The target is a DUF4325 domain-containing protein from Pseudomonadota: MDSNRHLISVPKDFSKTPGTRYIKQGPCSGEKFRTSCLIPALEKYDLLIVDLDGTAGYGSSFIDEAFGGLIRREGFNAEDLLRRIKIKSDEEIELIADVKKAFRDARPN

The starting design is a 68-residue minibinder: MEKVKKEFKRIQRHVNQMRETLEEMLKDAGSSVSLEDIAEYLKDELGYLADRIDEFFEAVEEAIEEHG

Modelled complex:
Amino acid sequence: MDSNRHLISVPKDFSKTPGTRYIKQGPCSGEKFRTSCLIPALEKYDLLIVDLDGTAGYGSSFIDEAFGGLIRREGFNAEDLLRRIKIKSDEEIELIADVKKAFRDARPN
Amino acid sequence: MEKVKKEFKRIQRHVNQMRETLEEMLKDAGSSVSLEDIAEYLKDELGYLADRIDEFFEAVEEAIEEHG
């Protein structure tokens, strides 16, 4: 429970209005969430719990870039990410499957 | 029918989220957000939405075959 694990709350730690895929398209992008929140946490903690509740919702491109981008752009593999990242999404439980699909569908660049 | 309703609600949420995001992008259109940025966003999200509409249609067809 309290070992090397960390909670990221999207509305508290990033934005209540996550939006676009890329930083160029807007400040609350999946690319920004990946580079400013996910990567530093993955470098420091063994297990991340990412709480998606409390926002205005998520676009498919945001989810794909934030999580699929870990494989395409950052060099992680899907098996490690499925073990190290857990999604909490009580408001929209389908997002859990969306993240897992992003991990499984992404290919290294 | 529950699968059909679930797929329809996912489409509704997706459309609403797209509208909100587009409105935010339009506040900066012509300055920090280009027309190309908006077009790339729409193309990307419309691709996902088209896939969800196909999944919804498949759910409707399955429901009809099971009952008809």

The site is made largely of target loops, one running from Thr17 to Arg21 and another from Thr55 to Gly59, which leads into a helix at Ser60 and Ser61. It also takes in the stretch from Lys24 to Pro27 and an acidic patch around Glu92, Glu94 and Asp98. The binder meets this surface with two helices. All the structures and binding effects described here are predicted by computation, and none has been measured. Each step is compared with the baseline, the best design up to that point.

The first step combines R10S and E40R, and predicted binding is reduced. In the baseline, Arg10 on the binder's first helix rests against the target's Glu94 and forms a salt bridge with Asp98, while Glu40 on the second helix only grazes the target's Gln25. The variant cannot be placed reliably on the target. Losing a positive charge beside the acidic patch is a plausible cause, though the two replacements are not tested separately.

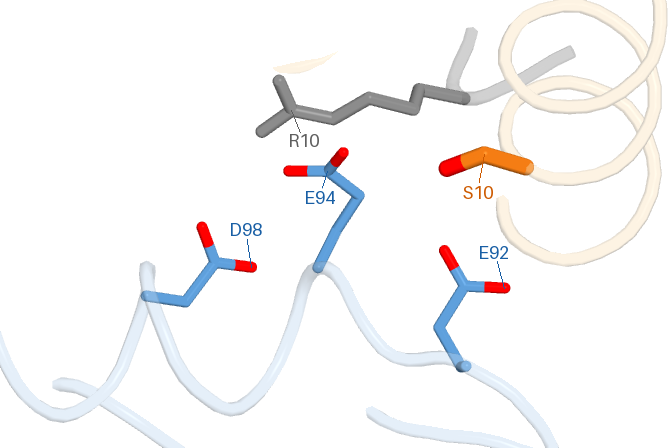
R10S beside target residues Glu92, Glu94 and Asp98, with the old side chain in gray, the new one in orange and the target's residues in blue. Only one of the repeated predictions is pictured each time, with dashes for its possible hydrogen bonds; some don't hold up in repeat predictions, and the text doesn't count them.

With T21N, predicted binding is reduced. Thr21, on the first helix, sits against the target's Gly19, and with asparagine there the model finds no dependable binding arrangement. Glycine lets a neighbor come very close to the backbone, so the compact threonine and its methyl group may fit where a more polar amide does not.

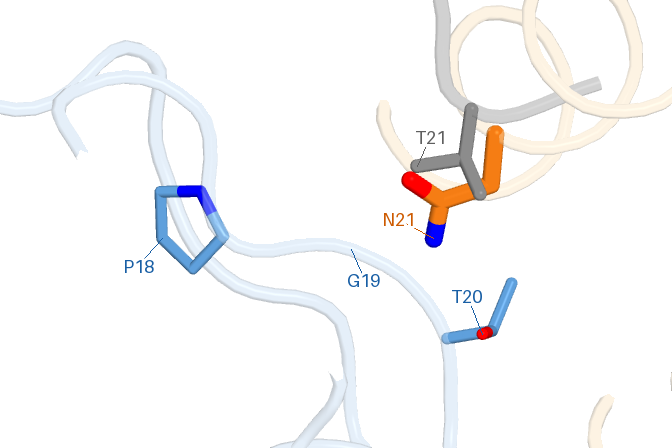
T21N with the target's Pro18, Gly19 and Thr20.

Pairing S34D with E45M reduces predicted binding. Ser34 lies in the binder's connecting loop and has no consistent partner. Glu45, on the second helix, lies against the target's Gly59 and hydrogen bonds to the backbone of Ser60 and Ser61, as well as to the Ser61 side chain. Methionine cannot reproduce that network, which makes it the likelier culprit, although the variant yields no trustworthy structure to check.

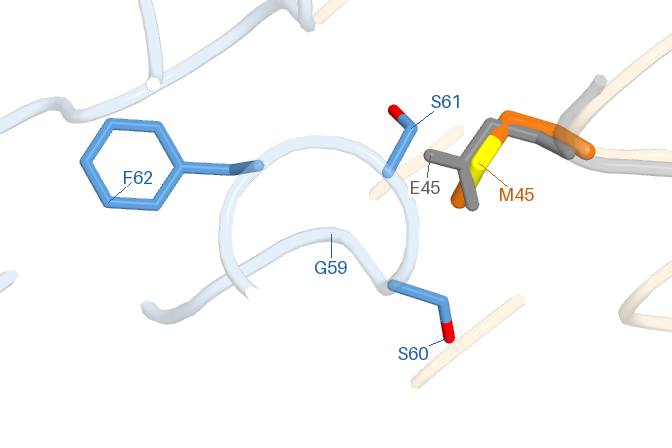
E45M, with the variant laid onto the baseline's pose, near the target's Gly59, Ser60, Ser61 and Phe62.

Next come Y41N and E45Q, both on the second helix, and predicted binding is reduced. The first removes an aromatic ring that leans on the target's Thr20. The second keeps roughly the shape of Glu45 but takes away its charge. Either loss could matter, and the modelled complex is too uncertain to tell them apart. The starting design remains the baseline.

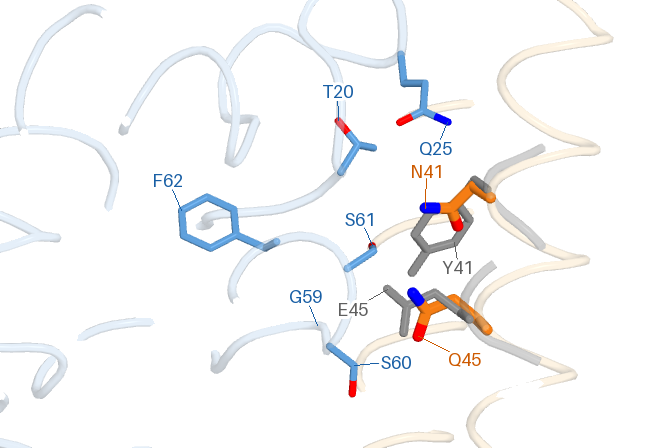
E45Q and Y41N, superimposed on the baseline's pose, with the target's Thr20, Gln25 and Gly59 through Phe62.

E7K and Q17N together improve predicted binding. On the first helix, position 7 makes no lasting contact with either side chain. Gln17 lies along the target's Gly57, Tyr58 and Gly59 and hydrogen bonds to the Gly59 backbone. Asn17 keeps that bond and adds others to the backbone of Pro18 and Gly57, so the shorter amide appears better placed to link the two target loops. Elsewhere, the binder's Lys6 loses its packing against Glu94, and its Tyr48 loses a hydrogen bond to Arg21. The contacts point toward Asn17, but the gain belongs to the pair, and both enter the baseline.

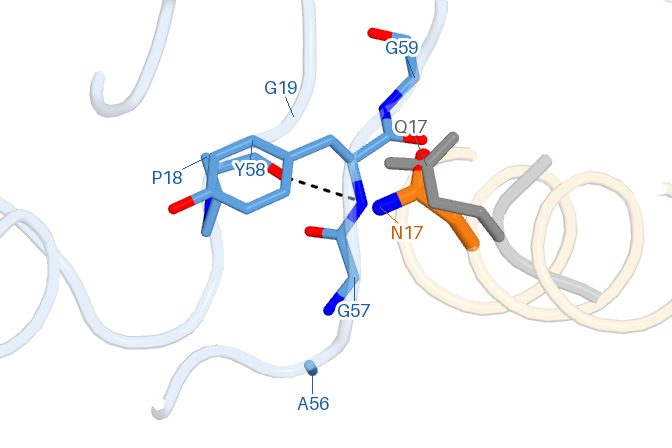
Q17N among the target's Pro18, Gly19 and Ala56 through Gly59.

Predicted binding is reduced by Y41M alone. Methionine does not hold the contact that tyrosine makes with the target's Thr20. The binder's Arg10 gains a contact with Glu92, but its Thr21, Tyr48 and Arg52 lose contacts with Gly19, Ser61 and Ser60, respectively. The broad, rigid ring may help seat the binder in a way that a flexible chain cannot. Tyr41 stays.

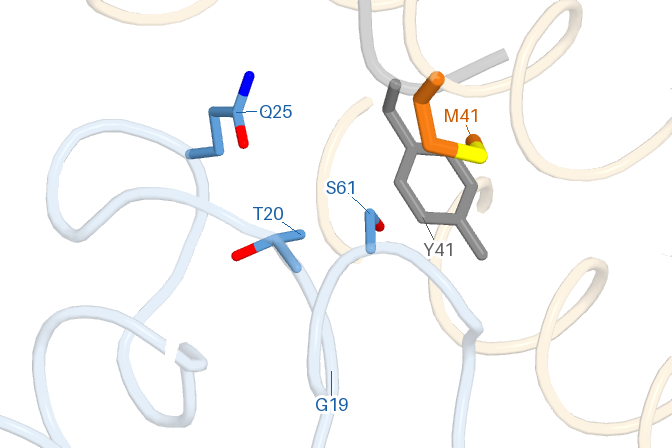
Y41M with the target's Gly19, Thr20, Gln25 and Ser61.

E24L leaves predicted binding essentially unchanged. Glu24 on the first helix has no regular partner in this baseline, whereas leucine reaches the target's Thr17, and the binder's Tyr48 regains its hydrogen bond to Arg21. These added contacts bring no clear benefit, for reasons the structure does not reveal, and the replacement is not kept.

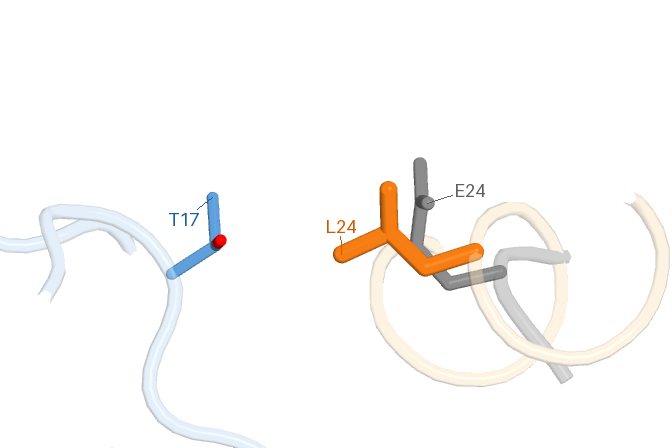
E24L next to the target's Thr17.

When Y41E is combined with D44Q, predicted binding is sharply reduced. In the baseline, the binder's Tyr41 covers the target's Thr20, while its Asp44 forms a salt bridge with Arg21 and touches Ser61. The variant has no convincing placement. It gives up a ring and a charge pair on neighboring turns of the second helix, which probably undermines this part of the interface. Neither replacement is carried forward.

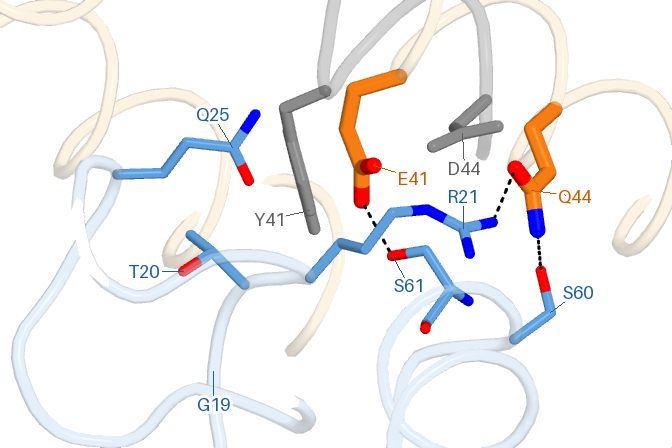
D44Q and Y41E with target residues including Thr20, Arg21, Ser60 and Ser61.

With E20I, predicted binding is improved. Glu20 on the first helix only brushes the target's Ala56. Isoleucine settles against the target's Thr17, and the binder's neighboring Thr21 picks up a contact with Thr20. A branched hydrocarbon is a natural partner for threonine's methyl group, and it may also spare the cost of holding an unpaired charge near the interface. Leucine at binder position 24 reaches the same threonine without a gain, so where a contact comes from seems to matter. Ile20 joins the baseline.

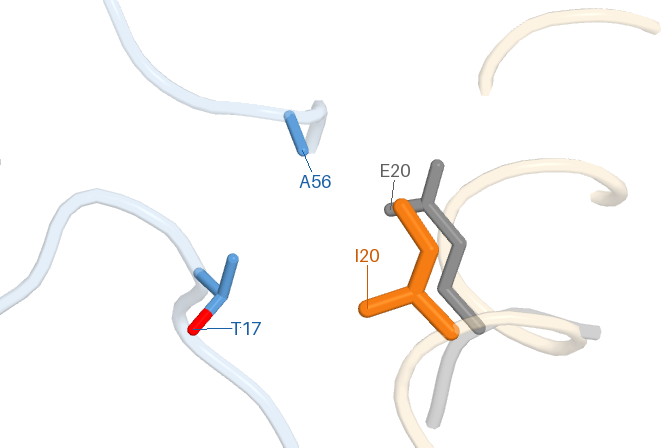
E20I with the target's Thr17 and Ala56.

The next step makes K6R and E40S, and predicted binding is improved. Lys6, early in the first helix, scarcely reaches the target's Glu94, but arginine lies against it and forms a salt bridge, plausibly thanks to its longer reach and broad charged tip. Position 40 has no stable contact before or after, although the binder's nearby Asp37 gains a hydrogen bond to the target's Gln25. Either replacement could contribute, and both are kept.

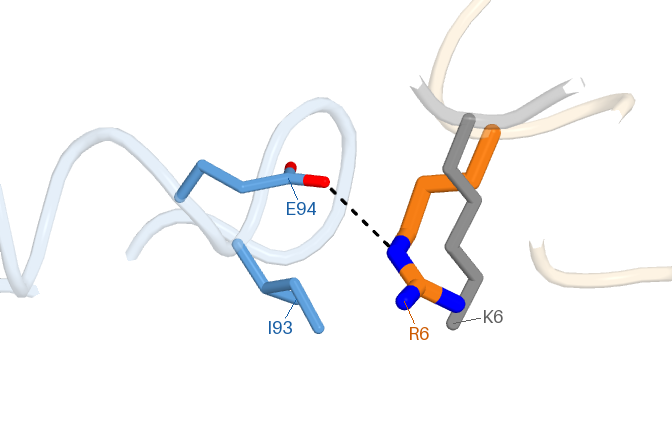
K6R beside the target's Ile93 and Glu94.

D44E improves predicted binding. Both acids form a salt bridge with the target's Arg21, so the visible differences lie elsewhere. The binder's Tyr41, Tyr48 and Arg52 recover contacts with Thr20, Ser61 and Ser60, respectively. Meanwhile its His14 loses touch with Gly59, and its Val33 and Asp37 lose interactions with the target's Gln25. The extra methylene may let the second helix sit more comfortably while keeping the charge pair. Glu44 becomes part of the baseline.

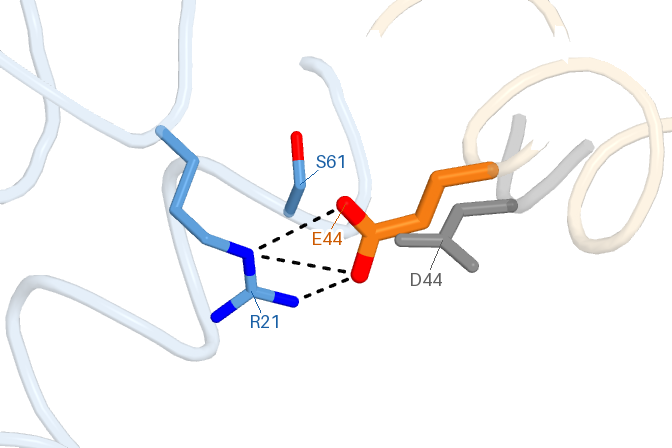
D44E with the target's Arg21 and Ser61.

M25Q and D28L, toward the end of the first helix, together improve predicted binding. The binder's new Gln25 keeps methionine's contact with Thr20 and adds a hydrogen bond to the backbone of the target's own Gln25. Leu28 meets the target's Pro27, a nonpolar ring with which Asp28 has no persistent contact. The binder's Val33 and Asp37 also gain packing against the target's Gln25 and Lys24, and its Tyr48 again bonds to Arg21. Both replacements make chemical sense, their separate shares are unknown, and both go forward.

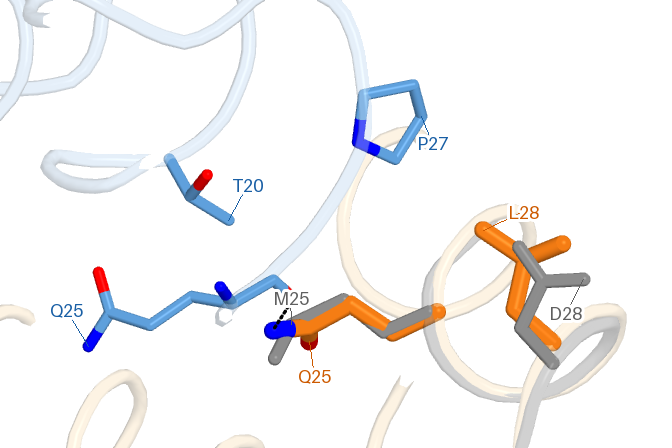
M25Q and D28L with the target's Thr20, Gln25 and Pro27.

After Y48H, predicted binding is about unchanged. Tyr48 on the second helix hydrogen bonds to the target's Arg21 and lies over Ser60 and Ser61, while the smaller histidine retains only the Ser60 contact. The bond to Arg21 comes and goes across earlier variants, which fits the idea that it contributes little. The baseline keeps tyrosine.

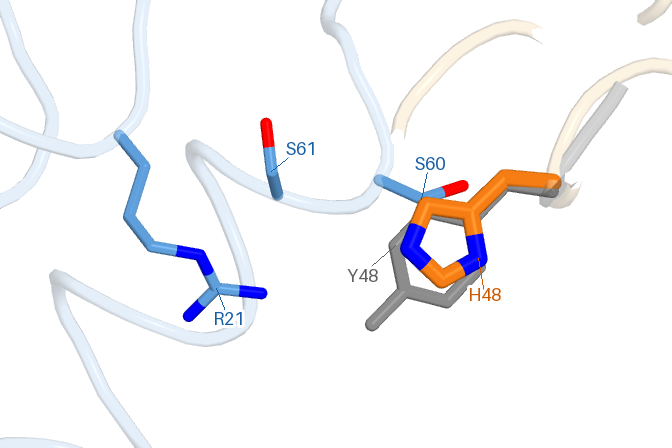
Y48H near the target's Arg21, Ser60 and Ser61.

E45Q, this time on its own, greatly reduces predicted binding. Glutamine still hydrogen bonds to the target's Ser61 but loses the Ser60 backbone bond and the contact with Gly59. Farther off, the binder's Arg13 and Arg52 lose salt bridges to Glu92 and Asp98, though Arg13 gains a bond to the Glu91 backbone. Backbone NH groups at the start of a helix suit a carboxylate, which accepts hydrogen bonds through both oxygens. A need for that group would fit every result with glutamine or methionine here, and Glu45 is retained.

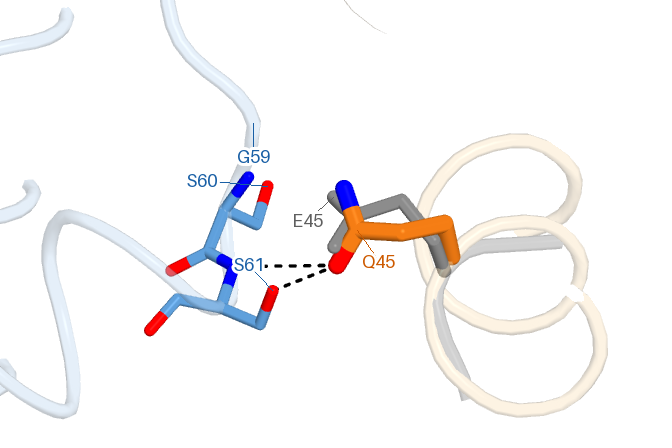
E45Q with the target's Gly59, Ser60 and Ser61.

With R10L and Y41I, predicted binding is strongly reduced. In this baseline the binder's Arg10 forms salt bridges with the target's Glu92 and Asp98, which leucine cannot do, and isoleucine lacks the flat ring that Tyr41 presents to Thr20. No reliable complex emerges. The result agrees with earlier losses at both positions without showing which weighs more, and the pair is dropped.

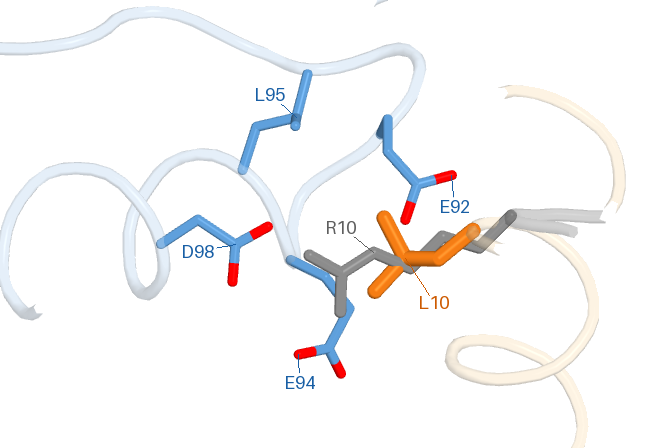
R10L beside the target's Glu92, Glu94, Leu95 and Asp98.

D37N leaves predicted binding roughly unchanged. Asp37, near the start of the second helix, forms a salt bridge with the target's Lys24. Asparagine instead hydrogen bonds to that lysine's backbone and stays in contact with the target's Lys24 and Gln25, while the binder's Gln25 slips off Thr20. One polar interaction seems to stand in for the other, and the baseline keeps Asp37.

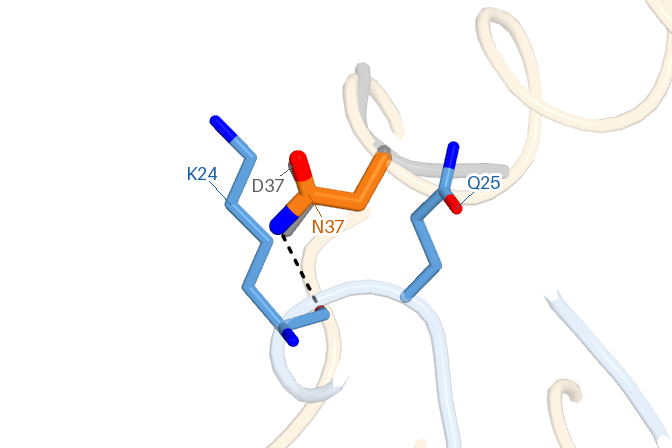
D37N with the target's Lys24 and Gln25.

The best design of the series carries K6R, E7K, Q17N, E20I, M25Q, D28L, E40S and D44E. Its interface is modelled with confidence, and its predicted binding is greatly improved over the start.

Its sequence is: MEKVKRKFKRIQRHVNNMRITLEEQLKLAGSSVSLEDIASYLKEELGYLADRIDEFFEAVEEAIEEHG

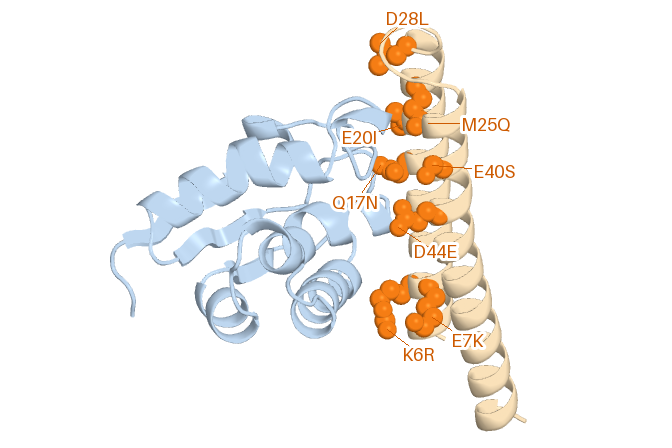
The whole final complex, with the target in pale blue, the binder in pale orange and the side chains that differ from the start as orange spheres.

Against this target, the predictions favor a binder that engages exposed backbone with well-fitted polar groups. The clearest case is Glu45, facing the target's Ser60 and Ser61, where even the matching amide is costly. Single replacements also support tyrosine over methionine at binder position 41, beside Thr20; glutamate over aspartate at 44, opposite Arg21; isoleucine over glutamate at 20, against Thr17; and threonine over asparagine at 21, against Gly19.

Paired replacements give less direct support to the rest. The favored binder has Asn17 linking the target's loops, Arg6 and Arg10 facing the acidic patch, Gln25 bonding to target backbone, and Leu28 covering Pro27. There is some freedom at binder positions 24, 37 and 48, where leucine, asparagine and histidine, respectively, make little predicted difference. The changes to avoid, by these predictions, are neutralizing Glu45, giving up the ring of Tyr41, putting asparagine at position 21 and, probably, removing the positive charge of Arg10.